The binder covered a surface of a GIY-YIG nuclease family protein from Actinomycetes where helices rich in arginine, with exposed nonpolar side chains among them, met loops carrying several aspartates. The binder was an antibody Fv, whose light chain lay mainly along the helices while its heavy chain reached across the loops. All structures were modelled rather than measured, so every effect on binding described here is a prediction.

The target sequence was: MTPRLLRLRPWLIRALIPTDHIGTYLLYNGDGDLTYVGRSDTDIRRRLIRHSIDRQAEYFTYDIHHSVTSAFDVECALFHLHAGVLSNRLHPDKPDFHQAICIFCSIPQRRSKHS

The starting antibody was: VH: EVQLQQSGPELVQPGASVKISCKTSGYNFDSFSMHWVKQSHGKSLEWIGGIKNYSGKASYKQSFKDKATLTVDKSSSTAYMELNSLTSEDSAVYYCATRSGDYWGQGTLVTVSA VL: DILLTQSPAILSVSPGERVSFSCRASQSIKLFLHWFQQRINGSPRLLIEYAIFAASGIPSRFSGSGSGTDFTLTINSVESEDIADYYCQQDDSLPLTFGSGTKLEIK

Modelled complex:
Amino acid sequence: MTPRLLRLRPWLIRALIPTDHIGTYLLYNGDGDLTYVGRSDTDIRRRLIRHSIDRQAEYFTYDIHHSVTSAFDVECALFHLHAGVLSNRLHPDKPDFHQAICIFCSIPQRRSKHS
Amino acid sequence: EVQLQQSGPELVQPGASVKISCKTSGYNFDSFSMHWVKQSHGKSLEWIGGIKNYSGKASYKQSFKDKATLTVDKSSSTAYMELNSLTSEDSAVYYCATRSGDYWGQGTLVTVSA
Amino acid sequence: DILLTQSPAILSVSPGERVSFSCRASQSIKLFLHWFQQRINGSPRLLIEYAIFAASGIPSRFSGSGSGTDFTLTINSVESEDIADYYCQQDDSLPLTFGSGTKLEIK
Repeated sequence: MTPRLLRLRPWLIRALIPTDHIGTYLLYNGDGDLTYVGRSDTDIRRRLIRHSIDRQAEYFTYDIHHSVTSAFDVECALFHLHAGVLSNRLHPDKPDFHQAICIFCSIPQRRSKHS
Repeated sequence: EVQLQQSGPELVQPGASVKISCKTSGYNFDSFSMHWVKQSHGKSLEWIGGIKNYSGKASYKQSFKDKATLTVDKSSSTAYMELNSLTSEDSAVYYCATRSGDYWGQGTLVTVSA
Repeated sequence: DILLTQSPAILSVSPGERVSFSCRASQSIKLFLHWFQQRINGSPRLLIEYAIFAASGIPSRFSGSGSGTDFTLTINSVESEDIADYYCQQDDSLPLTFGSGTKLEIK
């Protein structure tokens, strides 16, 4: 089953995604290969438009989340699942002032930049 | 419908402090970054700082770091800006707005009398 | 800090005329330039985001162009309700900064 990739273009992002929503996203290169996972705790639309303007990918997929904790958990899961192919070199940052932990970091080879 | 409702006008003496409120309704308060903007009479808009509502983490323009304090109260869906040690130069209209610029409060006039 | 220079300070035009507002950034801000309208006694209203995209509900007579350091807001056919101050604002980097504004007058 192939993922349904969306073109990383500001007009499409603005058509699909309202402002001020928490979300997670995946970025894909021109060949359709997954390259990056990300999260926005405040505005995924703005984050994706910045990626588009900075020409960081050709396609994306996304999910809207109703809590920062849910978005962090999903970002962590996707990061660990795809660690071998992602351009992300740093583990997802935990949300500010949250007790959230990445449950997947119990495996030694998956750690943040700072312990 | 998202609405940002600010507290009413303030007339205060020099040296006093004032705390302006910005109440959010119509959407999830925790999703917003709330930003504060100063507009003096006859002058342009000046960014004071912003706060992430879910965490209370704030950032400030350098010139306002010792003047303004941004806070949030999640339970009331309200963001606050406190201005301390007021002088006549602080007399202005102050706005709260979402980071996107889609939603603005009605403005709060602060007048610092001599 | 990124300086935004708006010119002219005042535009006086007749109804139905085409008018253009200029905003210049002190360094490249790519497309991270937004335009706001502020009527007398009103709050700022987002008109154009990311240099070229009209915000929701904005009349089609408003358009934006430019990238990098030079940006233009255009009203194709000015209406009386367009009497306002117009500001550009950048969010490429903190601190967020605004231009000094251009006042539109109808004669």

Residues were numbered sequentially along each chain, not by an antibody convention. Antibody residues are marked heavy-chain or light-chain, and unmarked residues belong to the target. Each round made one edit to the template, the best design up to that point, and was judged against it.

The first round made the edit heavy-chain Y54→V in CDR-H2, where the tyrosine had packed against V68. The variant ranked far worse. It could not be placed on the target with confidence, so its contacts were unknown. Valine is nonpolar but short, and probably could not span the distance that the ring had covered.

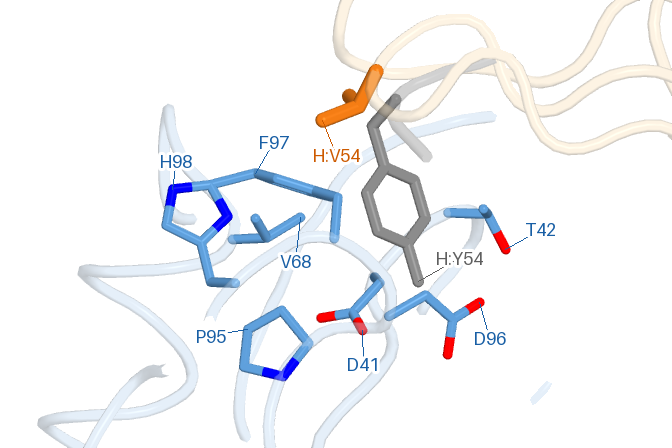
Heavy-chain Y54→V is shown near V68, D96 and F97, with the old side chain in gray, the new one in orange and target residues in blue. In every panel, a dashed line is a polar contact in that particular model; the description keeps to bonds found in a majority of the models.

Round two reversed a charge in CDR-L1 with light-chain K30→E. The lysine had rested on I53 and formed a salt bridge with D54, though it also lay near the like-charged R50. The edit was predicted to be severely damaging, and no reliable pose emerged. Any attraction to R50 was presumably outweighed by losing the salt bridge and placing one carboxylate beside another.

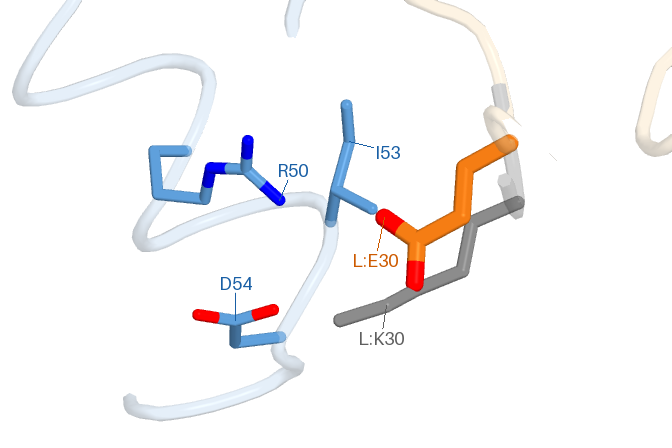
Light-chain K30→E is shown with R50, I53 and D54.

In round three, light-chain F53→Y added a hydroxyl to a CDR-L2 ring that lay against P10, W11 and R14. This design ranked better and became the template. The tyrosine kept the same three partners and made no new hydrogen bond, so the contacts did not explain the gain. A polar tip may simply have suited a partly exposed site beside an arginine.

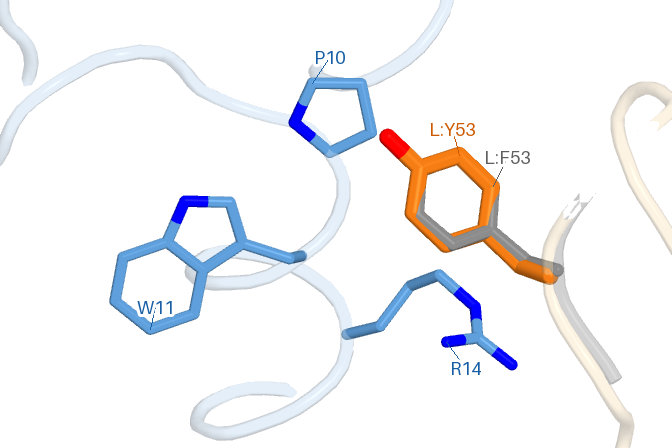
Light-chain F53→Y is shown with P10, W11 and R14.

Heavy-chain F32→L, in round four, replaced a CDR-H1 ring that packed on D20. The edit was predicted to be tolerated, without an advantage, and the template stood. Leucine still met D20, while heavy-chain Y27 gained packing on D20 and hydrogen bonds to the backbone of T19 and D20. Nonpolar bulk appeared sufficient here, whether aromatic or not.

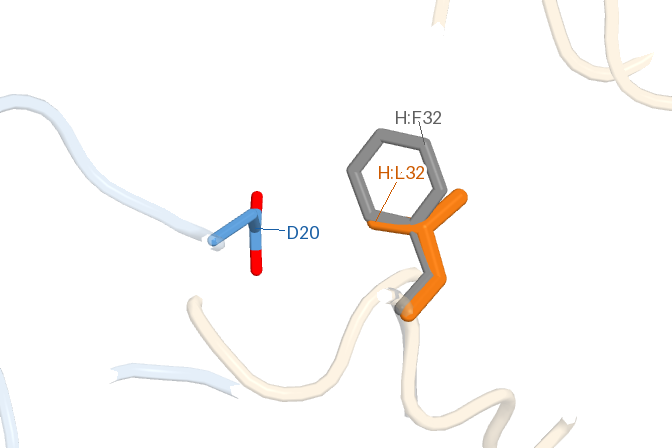
Heavy-chain F32→L is shown beside D20.

Round five introduced light-chain Y50→L in CDR-L2, where the tyrosine had covered I49 and I53. The result ranked far worse, and its position on the target was uncertain. Although leucine is a natural partner for isoleucine, a broad, flat ring was probably needed to cover both helical side chains at once.

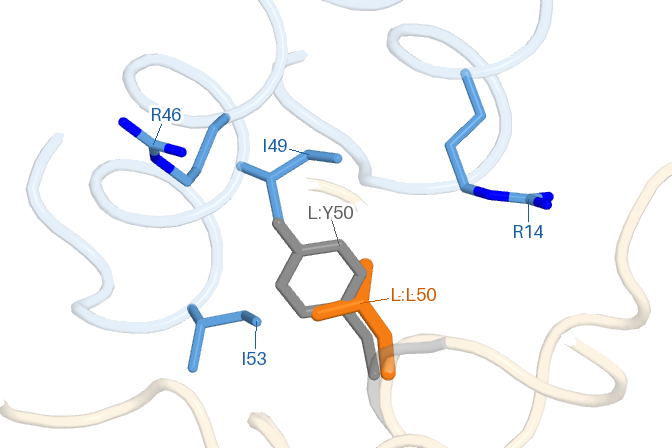
Light-chain Y50→L is shown with I49, I53 and the arginines R14 and R46.

The sixth round removed a hydroxyl from CDR-H1 through heavy-chain S31→A. In the template, this serine hydrogen-bonded to the backbone of D20 and touched I22. The edit was expected to hurt greatly, and the model gave no dependable binding arrangement. Since alanine is close to serine in size, the lost hydrogen bond was the likeliest cause.

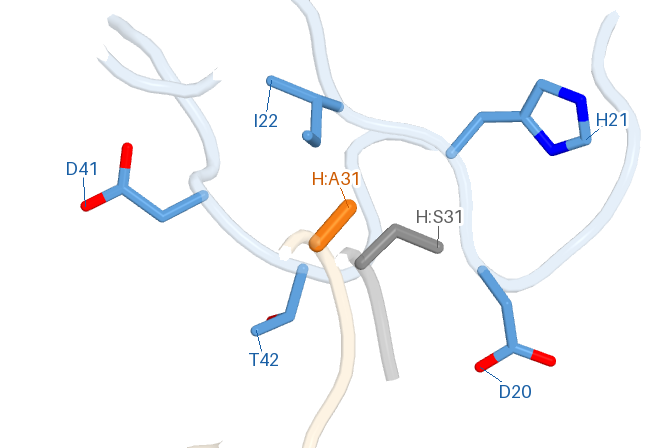
Heavy-chain S31→A is shown near D20, H21 and I22, with the variant laid onto the template's pose.

Round seven applied light-chain Y53→A to the tyrosine that packed on P10, W11 and R14. The variant ranked far worse and lacked a trustworthy pose. A methyl group could hardly replace a ring against proline, tryptophan and the long stem of arginine. Together with round three, this suggested that the ring supplied the main contact and the hydroxyl refined it.

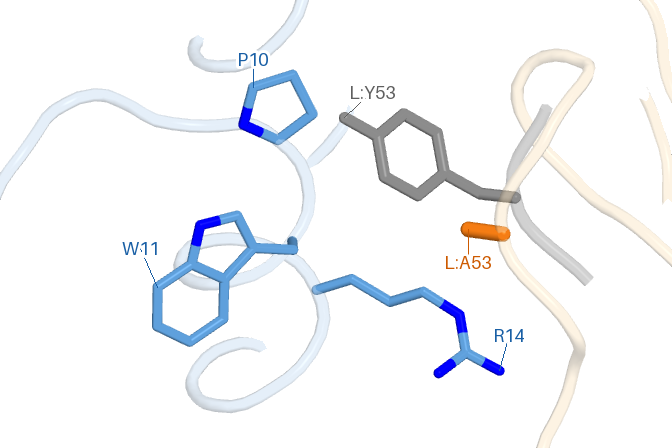
Light-chain Y53→A is shown with P10, W11 and R14.

In round eight, heavy-chain S55→Y enlarged a CDR-H2 residue that had touched D96 and hydrogen-bonded to it. The edit was predicted to be advantageous and was carried forward. The tyrosine hydrogen-bonded to D41 and packed against D41, P95, D96 and F97. Its greater reach across two target loops apparently more than repaid the loss of the serine's bond and of a salt bridge between heavy-chain K52 and D96.

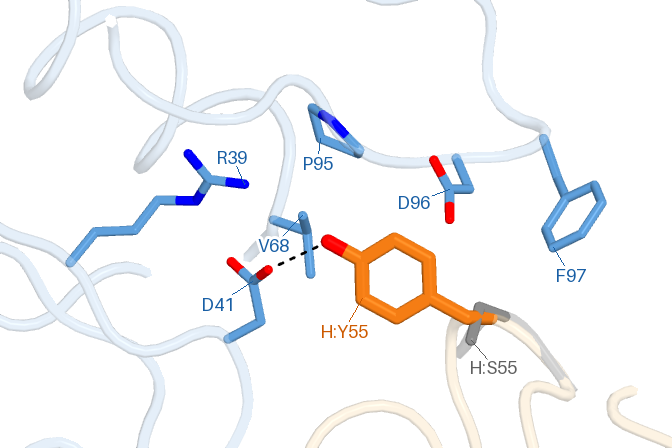
Heavy-chain S55→Y is shown among D41, P95, D96 and F97.

Round nine placed an acid in CDR-H1 with heavy-chain S33→E, where the serine had packed on T42. This edit was expected to help, and the design became the new template. The glutamate formed a salt bridge with R46, a plausible source of the gain because R46 otherwise faced the positive charge of heavy-chain R99. Elsewhere, heavy-chain Y27 gained packing and a backbone hydrogen bond at D20, and heavy-chain Y55 lost contact with F97.

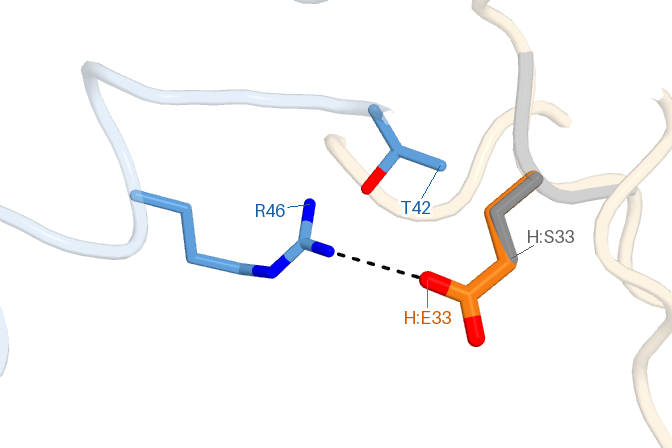
Heavy-chain S33→E is shown with T42 and R46.

Heavy-chain Y55→H followed in round ten, exchanging the ring that hydrogen-bonded to D41 and packed on D41, P95 and D96. The two designs ranked about level, so tyrosine stayed. Histidine preserved those contacts and added a hydrogen bond to the backbone of D96. A smaller polar ring seemed able to do much the same work.

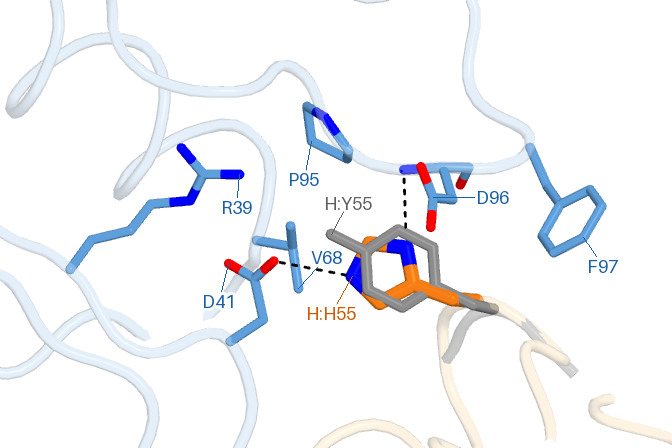
Heavy-chain Y55→H is shown among D41, P95, D96 and F97.

Round eleven tested heavy-chain Y55→E against the same setting of D41, P95 and D96. This too was predicted to be tolerated, leaving the template unchanged. The glutamate packed on D96 and F97, but lacked the bond to D41 and sat close to both aspartates. The contacts did not explain why the like charges cost so little. Reach beyond that of serine may have mattered more here than a particular chemistry.

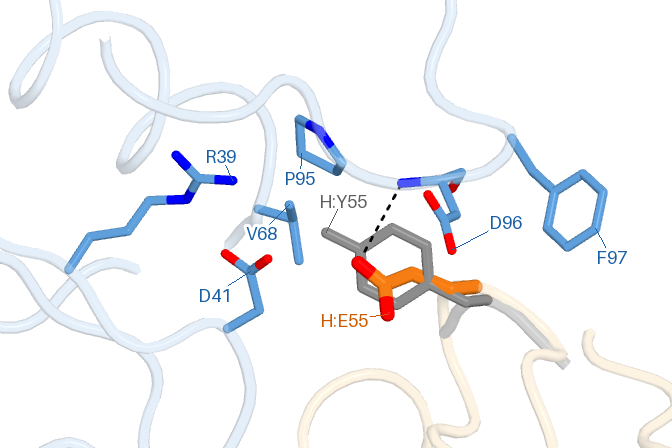
Heavy-chain Y55→E is shown among D41, P95, D96 and F97.

In round twelve, heavy-chain T98→R lengthened a CDR-H3 residue that had only grazed D20. The variant ranked far worse. This was despite the arginine's new salt bridge with D20 and hydrogen bond to T19, and added packing by heavy-chain Y55 on F97 and heavy-chain K57 on D96. Heavy-chain Y27 lost its hydrogen bonds to H21 and the D20 backbone, along with its packing on D20. The bulky arginine had probably disturbed an existing fit worth more than its own contacts.

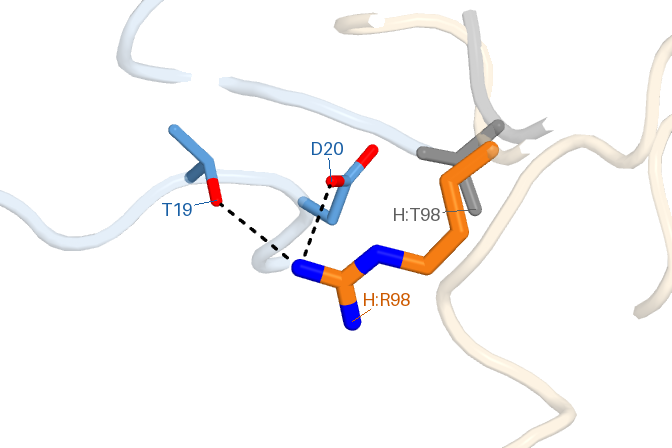
Heavy-chain T98→R is shown with T19 and D20.

Light-chain K30→G, in round thirteen, removed the side chain that lay on I53 and paired with D54 near R50. The edit was predicted to be damaging and was not kept. Glycine made no consistent contact, and heavy-chain Y27 lost its hold on D20, although heavy-chain Y55 regained F97. The penalty was smaller than for glutamate, as would be expected if removing the lysine cost a useful interaction and reversing its charge added repulsion.

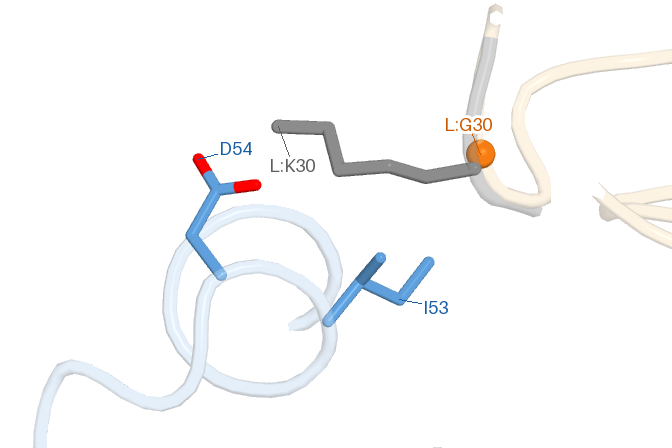
Light-chain K30→G is shown with I53 and D54.

Round fourteen made the edit heavy-chain N28→H at a CDR-H1 position that brushed I22 and H66. It was expected neither to help nor to hurt, and the template was retained. Histidine found no lasting partner, while heavy-chain E33 gained a hydrogen bond to T42. The position seemed peripheral to the interface.

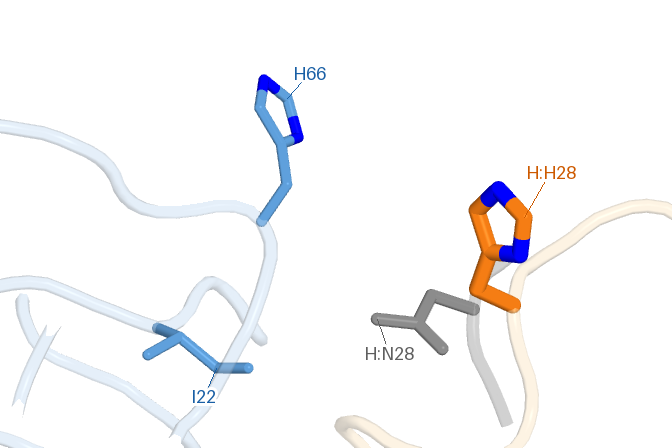
Heavy-chain N28→H is shown near I22 and H66.

In round fifteen, heavy-chain F32→K put a positive charge in place of the ring that packed on D20. The design ranked worse and was set aside. Lysine packed on D20 and hydrogen-bonded to its backbone but formed no salt bridge, and heavy-chain E33 again bonded to T42. Heavy-chain Y27 lost its contacts with D20 and its hydrogen bond to H21, as in round twelve. Given that leucine had been tolerated, a nonpolar residue here probably helped to keep that tyrosine in place.

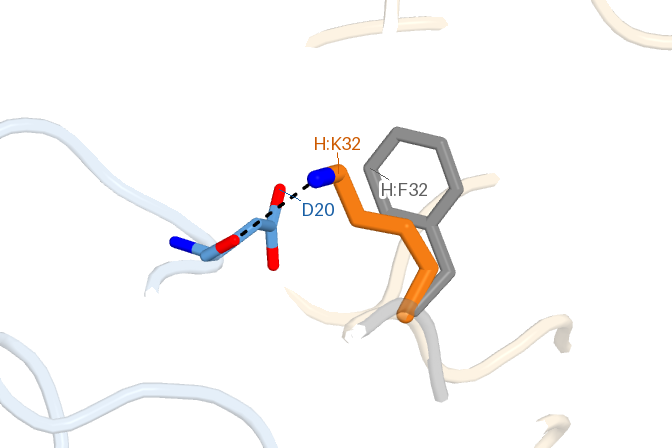
Heavy-chain F32→K is shown beside D20.

The best design overall was the one from round nine, which combined light-chain F53→Y, heavy-chain S55→Y and heavy-chain S33→E. It ranked far better than the starting antibody, and its interface was predicted with confidence.

Its sequence was: VH: EVQLQQSGPELVQPGASVKISCKTSGYNFDSFEMHWVKQSHGKSLEWIGGIKNYYGKASYKQSFKDKATLTVDKSSSTAYMELNSLTSEDSAVYYCATRSGDYWGQGTLVTVSA VL: DILLTQSPAILSVSPGERVSFSCRASQSIKLFLHWFQQRINGSPRLLIEYAIYAASGIPSRFSGSGSGTDFTLTINSVESEDIADYYCQQDDSLPLTFGSGTKLEIK

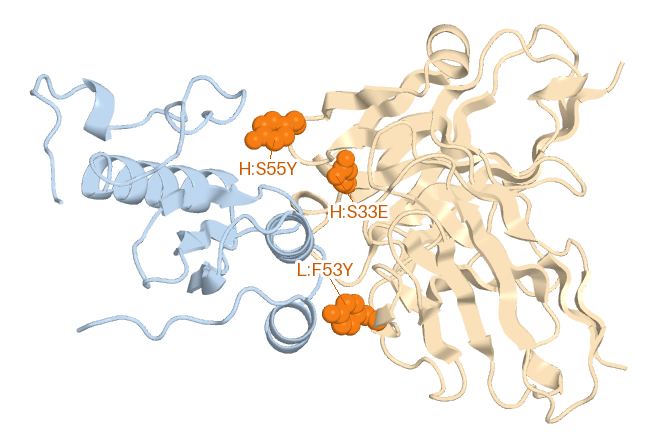
The whole final complex is shown with the target in pale blue, the antibody in pale orange and the side chains that differ from the start as orange spheres.

Taken together, the predictions favored aromatic rings on the target's helices: light-chain Y53 on P10, W11 and R14, light-chain Y50 on I49 and I53, and heavy-chain Y54 on V68. They also favored complementary charges, with light-chain K30 at D54 and heavy-chain E33 at R46. Salt bridges from light-chain E49 to R14 and R45, light-chain D92 to R50 and heavy-chain K57 to D96 fitted this pattern, although those positions were never edited.

On the loops, the preferred residues were a small hydrogen-bond donor at heavy-chain position 31, a nonpolar side chain at heavy-chain position 32 and something longer than serine at heavy-chain position 55, where tyrosine, histidine and glutamate served about equally. The predictions argued against replacing the helix-facing rings with smaller aliphatic residues, and against removing or reversing the charge opposite D54. They also disfavored long basic side chains at heavy-chain positions 32 and 98, where new contacts with D20 came with the loss of those that heavy-chain Y27 already made.